# Replacements in an antibody Fv against a Chitinophaga NlpE-like protein

The starting design was an antibody Fv modelled against an NlpE-like protein from Chitinophaga. Its heavy chain (HC) clasped a target loop and reached onto the neighbouring strands, while its light chain (LC) made a few contacts alongside. All structures and binding effects here were inferred by computation, not observed.

Target: MNILLLYFIMQSNPVTQDKLYSHTETECSVWYTIKKKWSLNLKEHGTFSLKFSKEDTRYKKGTESDFLGTWVNKNDTILLTVSAPLPNDCGFKNASYILSKDTLKSLMTGNICLPAILEPVKIGTGN

Starting Fv: VH: QVQLVQSGAEVKKPGASVKVSCKGSGYTFDDYLMHWVRQAPGQRLEWIGEIIVYKGKAYYNQKFKGRVTLTVDISASTAYMELSSLRSEDTAVYYCARDELDPFGPAGIAVWGQGTLVTVSS VL: DVVMTQSPLSLPVTPGEPASISCRSSQSLVSSTGNSRLNWYLQKPGQSPQLLIYGASNRASGVPDRFSGSGSGTDFTLKISRVEAEDVGVYYCMQDLHGPLTFGQGTKVEIK

Predicted structure:
Amino acid sequence: MNILLLYFIMQSNPVTQDKLYSHTETECSVWYTIKKKWSLNLKEHGTFSLKFSKEDTRYKKGTESDFLGTWVNKNDTILLTVSAPLPNDCGFKNASYILSKDTLKSLMTGNICLPAILEPVKIGTGN
Amino acid sequence: QVQLVQSGAEVKKPGASVKVSCKGSGYTFDDYLMHWVRQAPGQRLEWIGEIIVYKGKAYYNQKFKGRVTLTVDISASTAYMELSSLRSEDTAVYYCARDELDPFGPAGIAVWGQGTLVTVSS
Amino acid sequence: DVVMTQSPLSLPVTPGEPASISCRSSQSLVSSTGNSRLNWYLQKPGQSPQLLIYGASNRASGVPDRFSGSGSGTDFTLKISRVEAEDVGVYYCMQDLHGPLTFGQGTKVEIK
Repeated sequence: MNILLLYFIMQSNPVTQDKLYSHTETECSVWYTIKKKWSLNLKEHGTFSLKFSKEDTRYKKGTESDFLGTWVNKNDTILLTVSAPLPNDCGFKNASYILSKDTLKSLMTGNICLPAILEPVKIGTGN
Repeated sequence: QVQLVQSGAEVKKPGASVKVSCKGSGYTFDDYLMHWVRQAPGQRLEWIGEIIVYKGKAYYNQKFKGRVTLTVDISASTAYMELSSLRSEDTAVYYCARDELDPFGPAGIAVWGQGTLVTVSS
Repeated sequence: DVVMTQSPLSLPVTPGEPASISCRSSQSLVSSTGNSRLNWYLQKPGQSPQLLIYGASNRASGVPDRFSGSGSGTDFTLKISRVEAEDVGVYYCMQDLHGPLTFGQGTKVEIK
């Protein structure tokens, strides 16, 4: 391979950057704490992964679920179409978020598996 | 298959105690909560309490405060409910019941024992 | 304690016809994530309770499609689209958001 061409490929092919979002909710009771976390990765080529985790102090193990699918951006509306798993207990195939100042705000009501808001993940935050 | 098998019927006098056992099989016993629920004749179901099996930590309906004790023996896959200072109104069928684990939220109390009739009479 | 109120308390039905059971709670059953924590049970004659519906509208494993739950907040409905003879028994709603967990009075469904 030509050394100059390899250098040009490295310079002209910047690291593609996934758009990362997260949200955490905590429900406290006298008997237990439930912590839920969502991590959304919008990949540049139009696929996404949405990871959900739940820890409940009443149980030894937390639970995790992964949703996979495709996304598009139409006028700052992010449309997620789930391809796996289907059917799912959450009863959703599509989700819509409006992008407002780097934050995703849900356009859907009442879905048990989706957070109302997803915040951008900053590099080095640990969140 | 997931199963909960309870000890047999009991007849007790007022003031006595009763201890009902509940043996679980077909699943990892300490991965789940265990609930205790009773039903007096002709009455609605009534929650007694729950136990966090892996911790051995129990939480009670205040109605039974001081009279009920929930325990577990994890090595025997068995839960116990002891009710003391029995009264005639404690005559009921007593159930153990296991919750269901759902990744997204509570999925109800799905697996029930066959019930244990406790009769309190003089 | 949250009071759960069912109606009707007795429901004679003809096989093949629809049936509907109402449950109201004295407090909202909406969790912090927007889900209503309301469950439905059937207790057939001589049997232990069996879970039909959890989270207001989710059918438990093995429950036929003719059973459906709906509602949110304080008002909930269980529907049976076409009652079968095996559906007789007492139906209970139960809330699992607020301690202590509480059940409705029961609705006895029987063939007329």

Numbering is sequential along each chain, not by an antibody scheme. HC CDR residues surrounded target Arg58, Tyr59 and Lys60, and HC Phe104 rested on a largely hydrophobic patch around target Phe52 and Phe67.

## 1. LC Thr33Tyr

LC Thr33, in CDR-L1, lay against target Glu25. With Thr33Tyr in place, predicted binding stayed about level, so the start remained the incumbent. The tyrosine hydrogen-bonded to target Glu27 and touched target Lys36 but left Glu25, apparently an even trade.

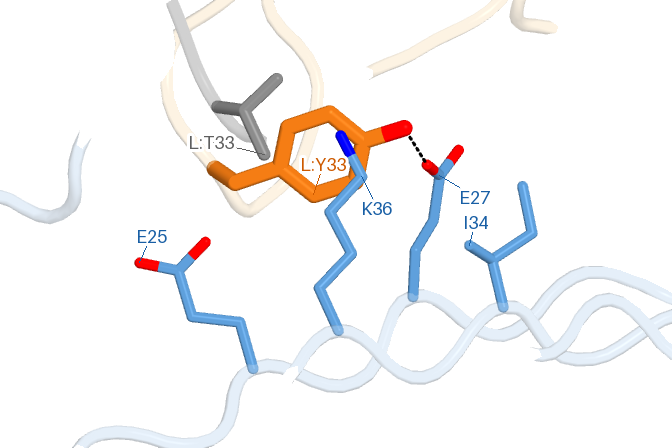
LC Thr33Tyr, with the old side chain gray, the new one orange, and target Glu25, Glu27, Ile34 and Lys36 blue. In every panel, a dashed line is a polar contact in that particular model; the text goes by what most predictions agree on, which may be fewer bonds.

## 2. HC Leu33Gln

HC Leu33, in CDR-H1, touched target Arg58 and Tyr59. Leu33Gln made little difference to modelled binding and was not kept. Glutamine met the same residues, suggesting that a neutral polar group was tolerable here.

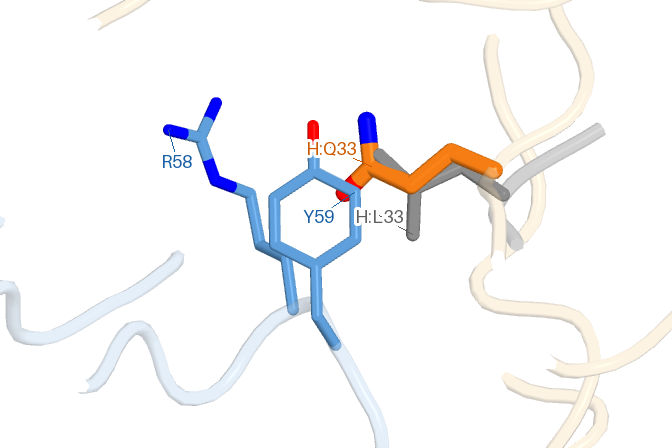
HC Leu33Gln beside target Arg58 and Tyr59.

## 3. HC Ile52Asp

HC Ile52, in CDR-H2, leaned on target Arg58. With Ile52Asp, the Fv was expected to bind less tightly, and isoleucine stayed. The mutant could not be placed reliably, so no contacts explain the result. Aspartate can pair with arginine, but nonpolar contact may have mattered more.

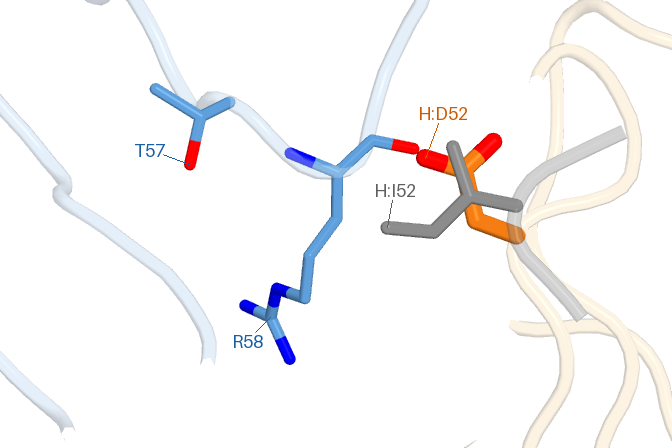
HC Ile52Asp near target Thr57 and Arg58.

## 4. HC Leu33Glu

This replacement put an acid where HC Leu33 met target Arg58 and Tyr59. With Leu33Glu in place, predicted binding fell, and the incumbent stood. No dependable pose emerged. Since the similarly shaped glutamine had been tolerated, the likely problem was the cost of partly burying a charge.

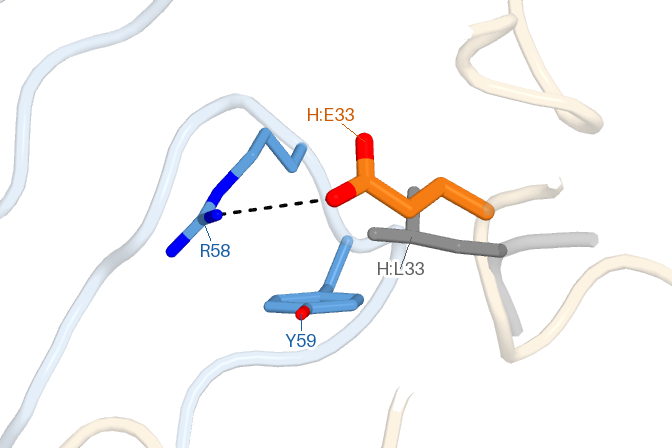
HC Leu33Glu with target Arg58 and Tyr59.

## 5. HC Tyr54Leu

HC Tyr54, in CDR-H2, hydrogen-bonded to the backbone of target Thr57 and lay along target Arg58, Tyr59 and Lys60. Tyr54Leu made the Fv a poorer predicted binder and was dropped. Its placement was uncertain, but leucine has neither a hydroxyl nor a broad, flat ring, and either loss could have mattered.

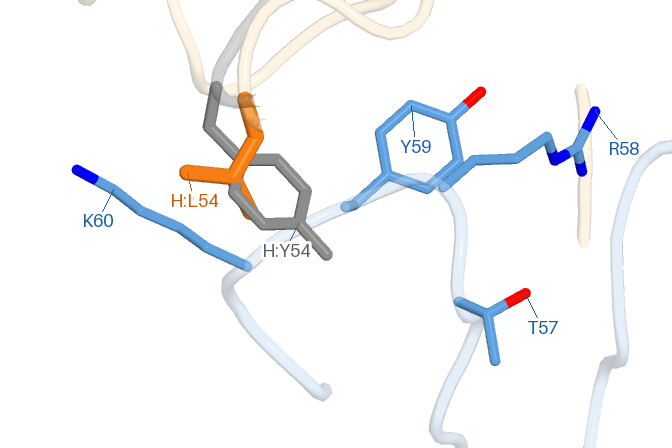
HC Tyr54Leu alongside target Thr57, Arg58, Tyr59 and Lys60.

## 6. HC Phe104Trp

HC Phe104, in CDR-H3, contacted target Phe52, Ser65, Phe67, Cys90 and Cys113, and its backbone hydrogen-bonded to target Lys36. With Phe104Trp, the Fv was expected to bind about as tightly, so phenylalanine stayed. Tryptophan reproduced those contacts: the patch seemed to accept a larger ring without rewarding it.

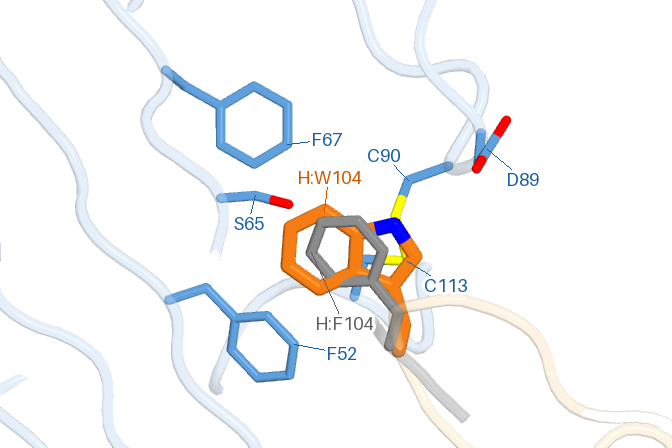
HC Phe104Trp among target Phe52, Ser65, Phe67, Asp89, Cys90 and Cys113.

## 7. LC Asn35Tyr

LC Asn35, in CDR-L1, touched target Ile112. With Asn35Tyr in place, computed binding held roughly steady, and the start was still the incumbent. Tyrosine reached only that same isoleucine, so its extra bulk probably added little useful contact.

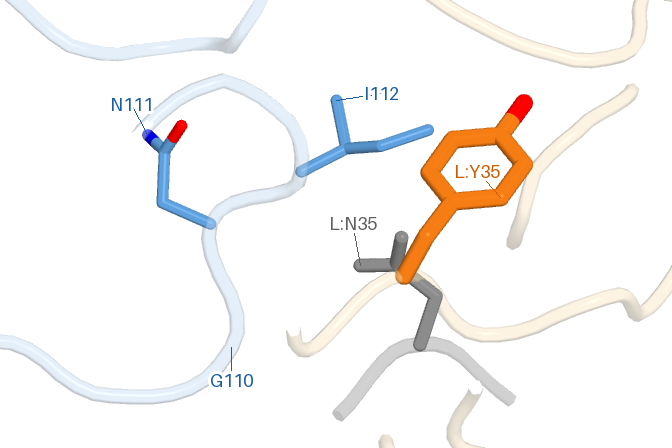
LC Asn35Tyr near target Gly110, Asn111 and Ile112.

## 8. HC Gly105Ile

HC Gly105, in CDR-H3, only grazed target Lys54. Gly105Ile made the Fv a better predicted binder, and this mutant became the incumbent.

The new side chain packed against target Ile112. Elsewhere, HC Pro106 met target Ile34, and HC Glu50 gained packing and a hydrogen bond with target Trp31. Covering a hydrophobic residue plausibly helped, and exchanging flexible glycine for a branched side chain may also have steadied the loop.

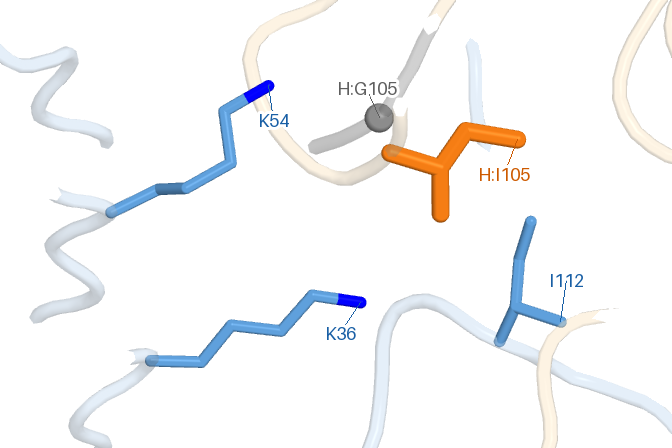
HC Gly105Ile with target Lys36, Lys54 and Ile112.

## 9. LC Thr33Lys

In the new incumbent, LC Thr33 touched target Glu25 and Glu27. With Thr33Lys, the Fv was expected to bind less tightly, so threonine stayed.

Lysine formed a salt bridge with target Glu25, touched target Trp38 and hydrogen-bonded to the backbone of target Leu114. However, HC Phe104 lost its backbone bond to target Lys36, HC Pro106 left target Ile34, and LC Ser32 lost its bond to the backbone of target Thr26. Accommodating the lysine seemingly shifted the Fv at the expense of CDR-H3.

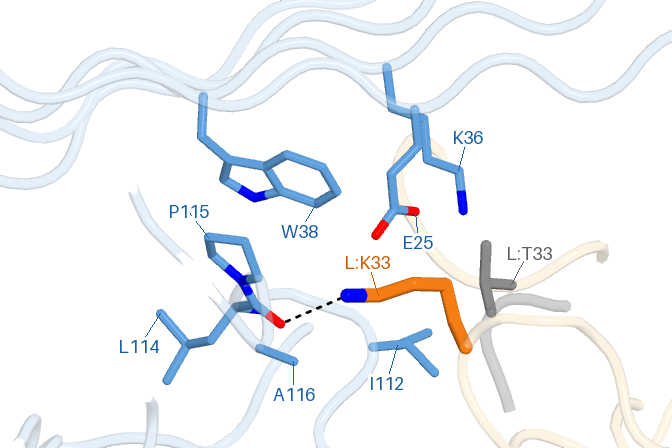
LC Thr33Lys, with the old binder laid onto the new pose, near target Glu25, Lys36, Trp38, Ile112 and Leu114.

## 10. HC Leu33Pro

HC Leu33 still rested on target Arg58 and Tyr59. With Leu33Pro in place, predicted binding rose, and the replacement joined HC Gly105Ile in the incumbent.

Proline kept both contacts while its neighbours rearranged. HC Asp31 exchanged its salt bridge with target Lys60 for a backbone-to-backbone hydrogen bond and reached target Lys61, and HC Tyr32 met target Tyr59. HC Glu50 stopped packing against target Trp31, and HC Lys55 lost its bond to target Thr57. Proline's constrained backbone may have shaped CDR-H1 to fit the target loop well enough to outweigh those losses.

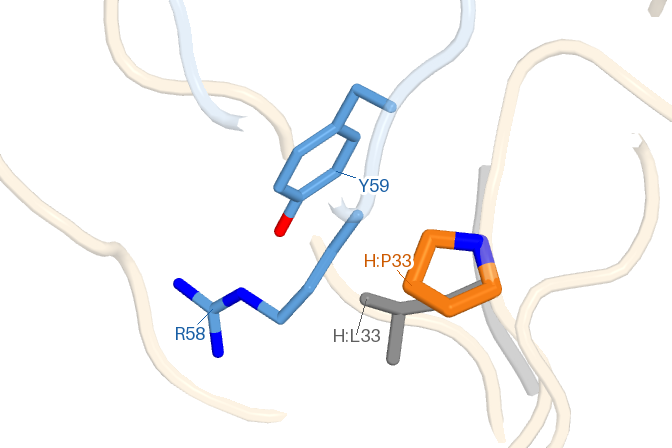
HC Leu33Pro next to target Arg58 and Tyr59.

## 11. LC Gly99Leu

LC Gly99, in CDR-L3, scarcely reached target Trp31. Gly99Leu improved modelled binding and was carried forward with both HC replacements. Leucine settled against the tryptophan, and LC Thr33 picked up packing with target Glu27. The likely benefit was nonpolar bulk filling a gap beside the indole ring.

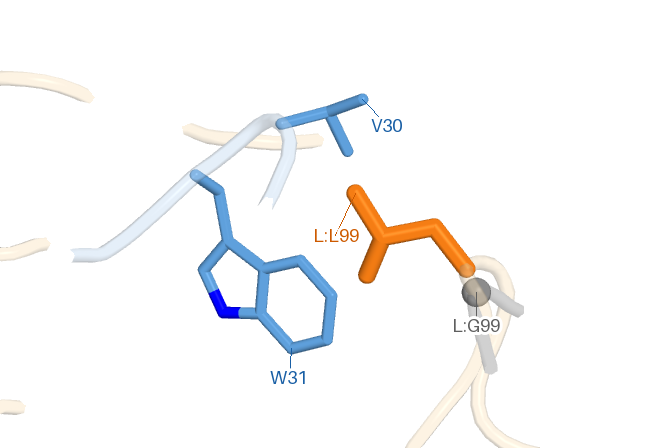
LC Gly99Leu beside target Val30 and Trp31.

## 12. HC Asp102Leu

HC Asp102, in CDR-H3, hydrogen-bonded to target Lys54 through its backbone. With Asp102Leu, the Fv was expected to bind about as tightly, and the incumbent stood.

That bond survived, leucine touched target Asp89, and HC Phe104 gained contacts with target Pro87 and Asp89. HC Ile105, however, lost its own backbone bond to target Lys54, so gains and losses may have cancelled.

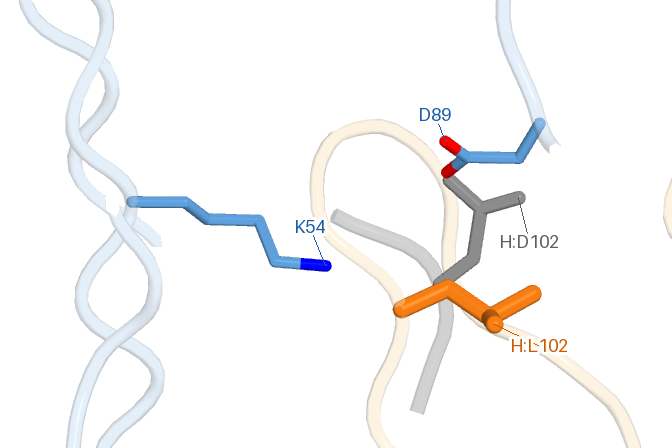
HC Asp102Leu with target Lys54 and Asp89.

## 13. HC Asp99Gly

HC Asp99, in CDR-H3, both touched and hydrogen-bonded to target Tyr59. With Asp99Gly in place, predicted binding stayed about level, and aspartate was retained. Glycine hardly reached the tyrosine, but the backbone of HC Glu100 bonded to it instead, which probably compensated.

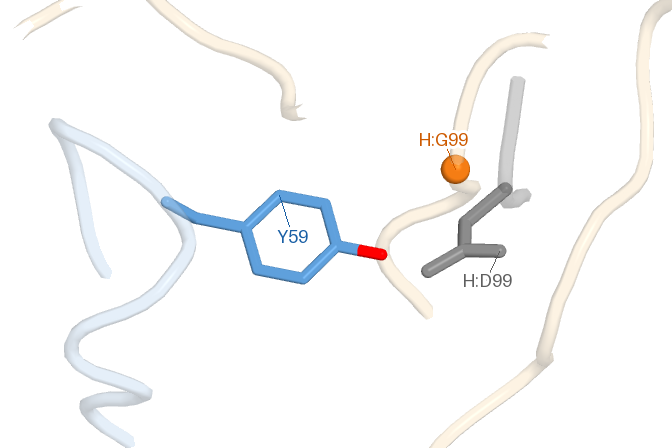
HC Asp99Gly beside target Tyr59.

## 14. LC Ser36Lys

LC Ser36, in CDR-L1, had no consistent contact with the target. Ser36Lys left computed binding essentially unchanged and was not adopted. Lysine found no lasting partner either, presumably because this position lay too far from the target.

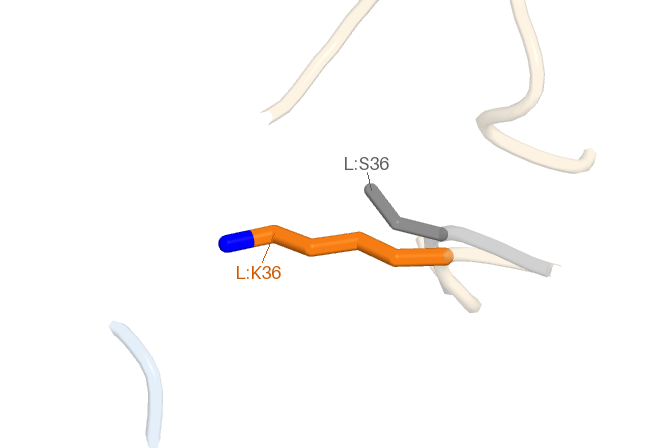
LC Ser36Lys, with no target residue close enough to draw.

## 15. HC Phe104Met

HC Phe104 still occupied the patch around target Phe52 and Phe67, with its backbone bonded to target Lys36. With Phe104Met, the Fv was expected to bind less tightly, and the mutant was set aside.

Methionine touched the same patch, but the Lys36 bond disappeared, as did the backbone bonds from HC Asp102 and Ile105 to target Lys54 and the bond from LC Thr33 to target Glu27. HC Asp102 also came near the like-charged target Asp89. Given that tryptophan had been tolerated, a rigid aromatic ring may have been what held CDR-H3 in position.

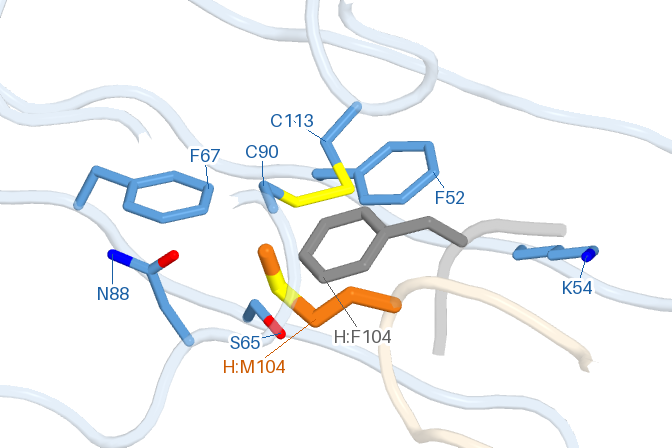
HC Phe104Met among target Phe52, Lys54, Ser65, Phe67, Cys90 and Cys113.

## The final design and what the target wants

The best design was HC Leu33Pro/HC Gly105Ile/LC Gly99Leu. It was predicted to bind far better than the start, with moderate confidence in the modelled interface.

Final Fv: VH: QVQLVQSGAEVKKPGASVKVSCKGSGYTFDDYPMHWVRQAPGQRLEWIGEIIVYKGKAYYNQKFKGRVTLTVDISASTAYMELSSLRSEDTAVYYCARDELDPFIPAGIAVWGQGTLVTVSS VL: DVVMTQSPLSLPVTPGEPASISCRSSQSLVSSTGNSRLNWYLQKPGQSPQLLIYGASNRASGVPDRFSGSGSGTDFTLKISRVEAEDVGVYYCMQDLHLPLTFGQGTKVEIK

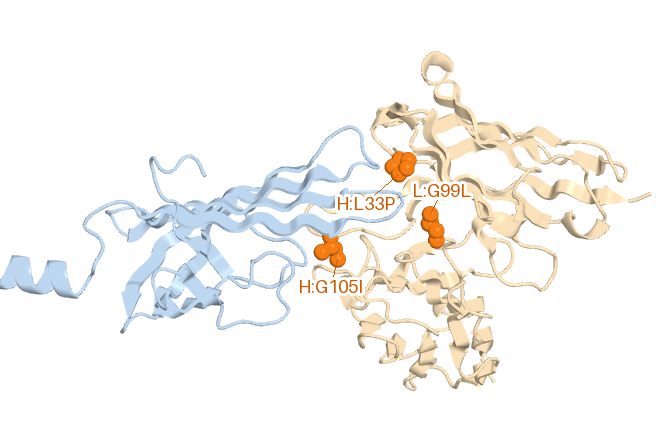
The whole final complex, with the target pale blue, the Fv pale orange and the side chains that differ from the start as orange spheres.

The predictions favored an aromatic anchor at HC 104, on the patch around target Phe52 and Phe67, with the CDR-H3 backbone bonded to target Lys36, Lys54 and Thr63. They also favored aliphatic side chains in place of glycines near hydrophobic target residues: isoleucine at HC 105 for Ile112, and leucine at LC 99 for Trp31.

Along the target loop from Thr57 to Lys61, they preferred proline at HC 33, nonpolar isoleucine at HC 52 and tyrosine, with its ring and hydroxyl, at HC 54. The replacements tried at HC 99, HC 102, LC 35 and LC 36 mattered little.

The things to avoid, by these predictions, were removing the rings at HC 54 or HC 104 and adding a charge merely because an opposite one lay nearby. Acids at HC 33 or HC 52, beside target Arg58, and lysine at LC 33, beside target Glu25, all weakened modelled binding.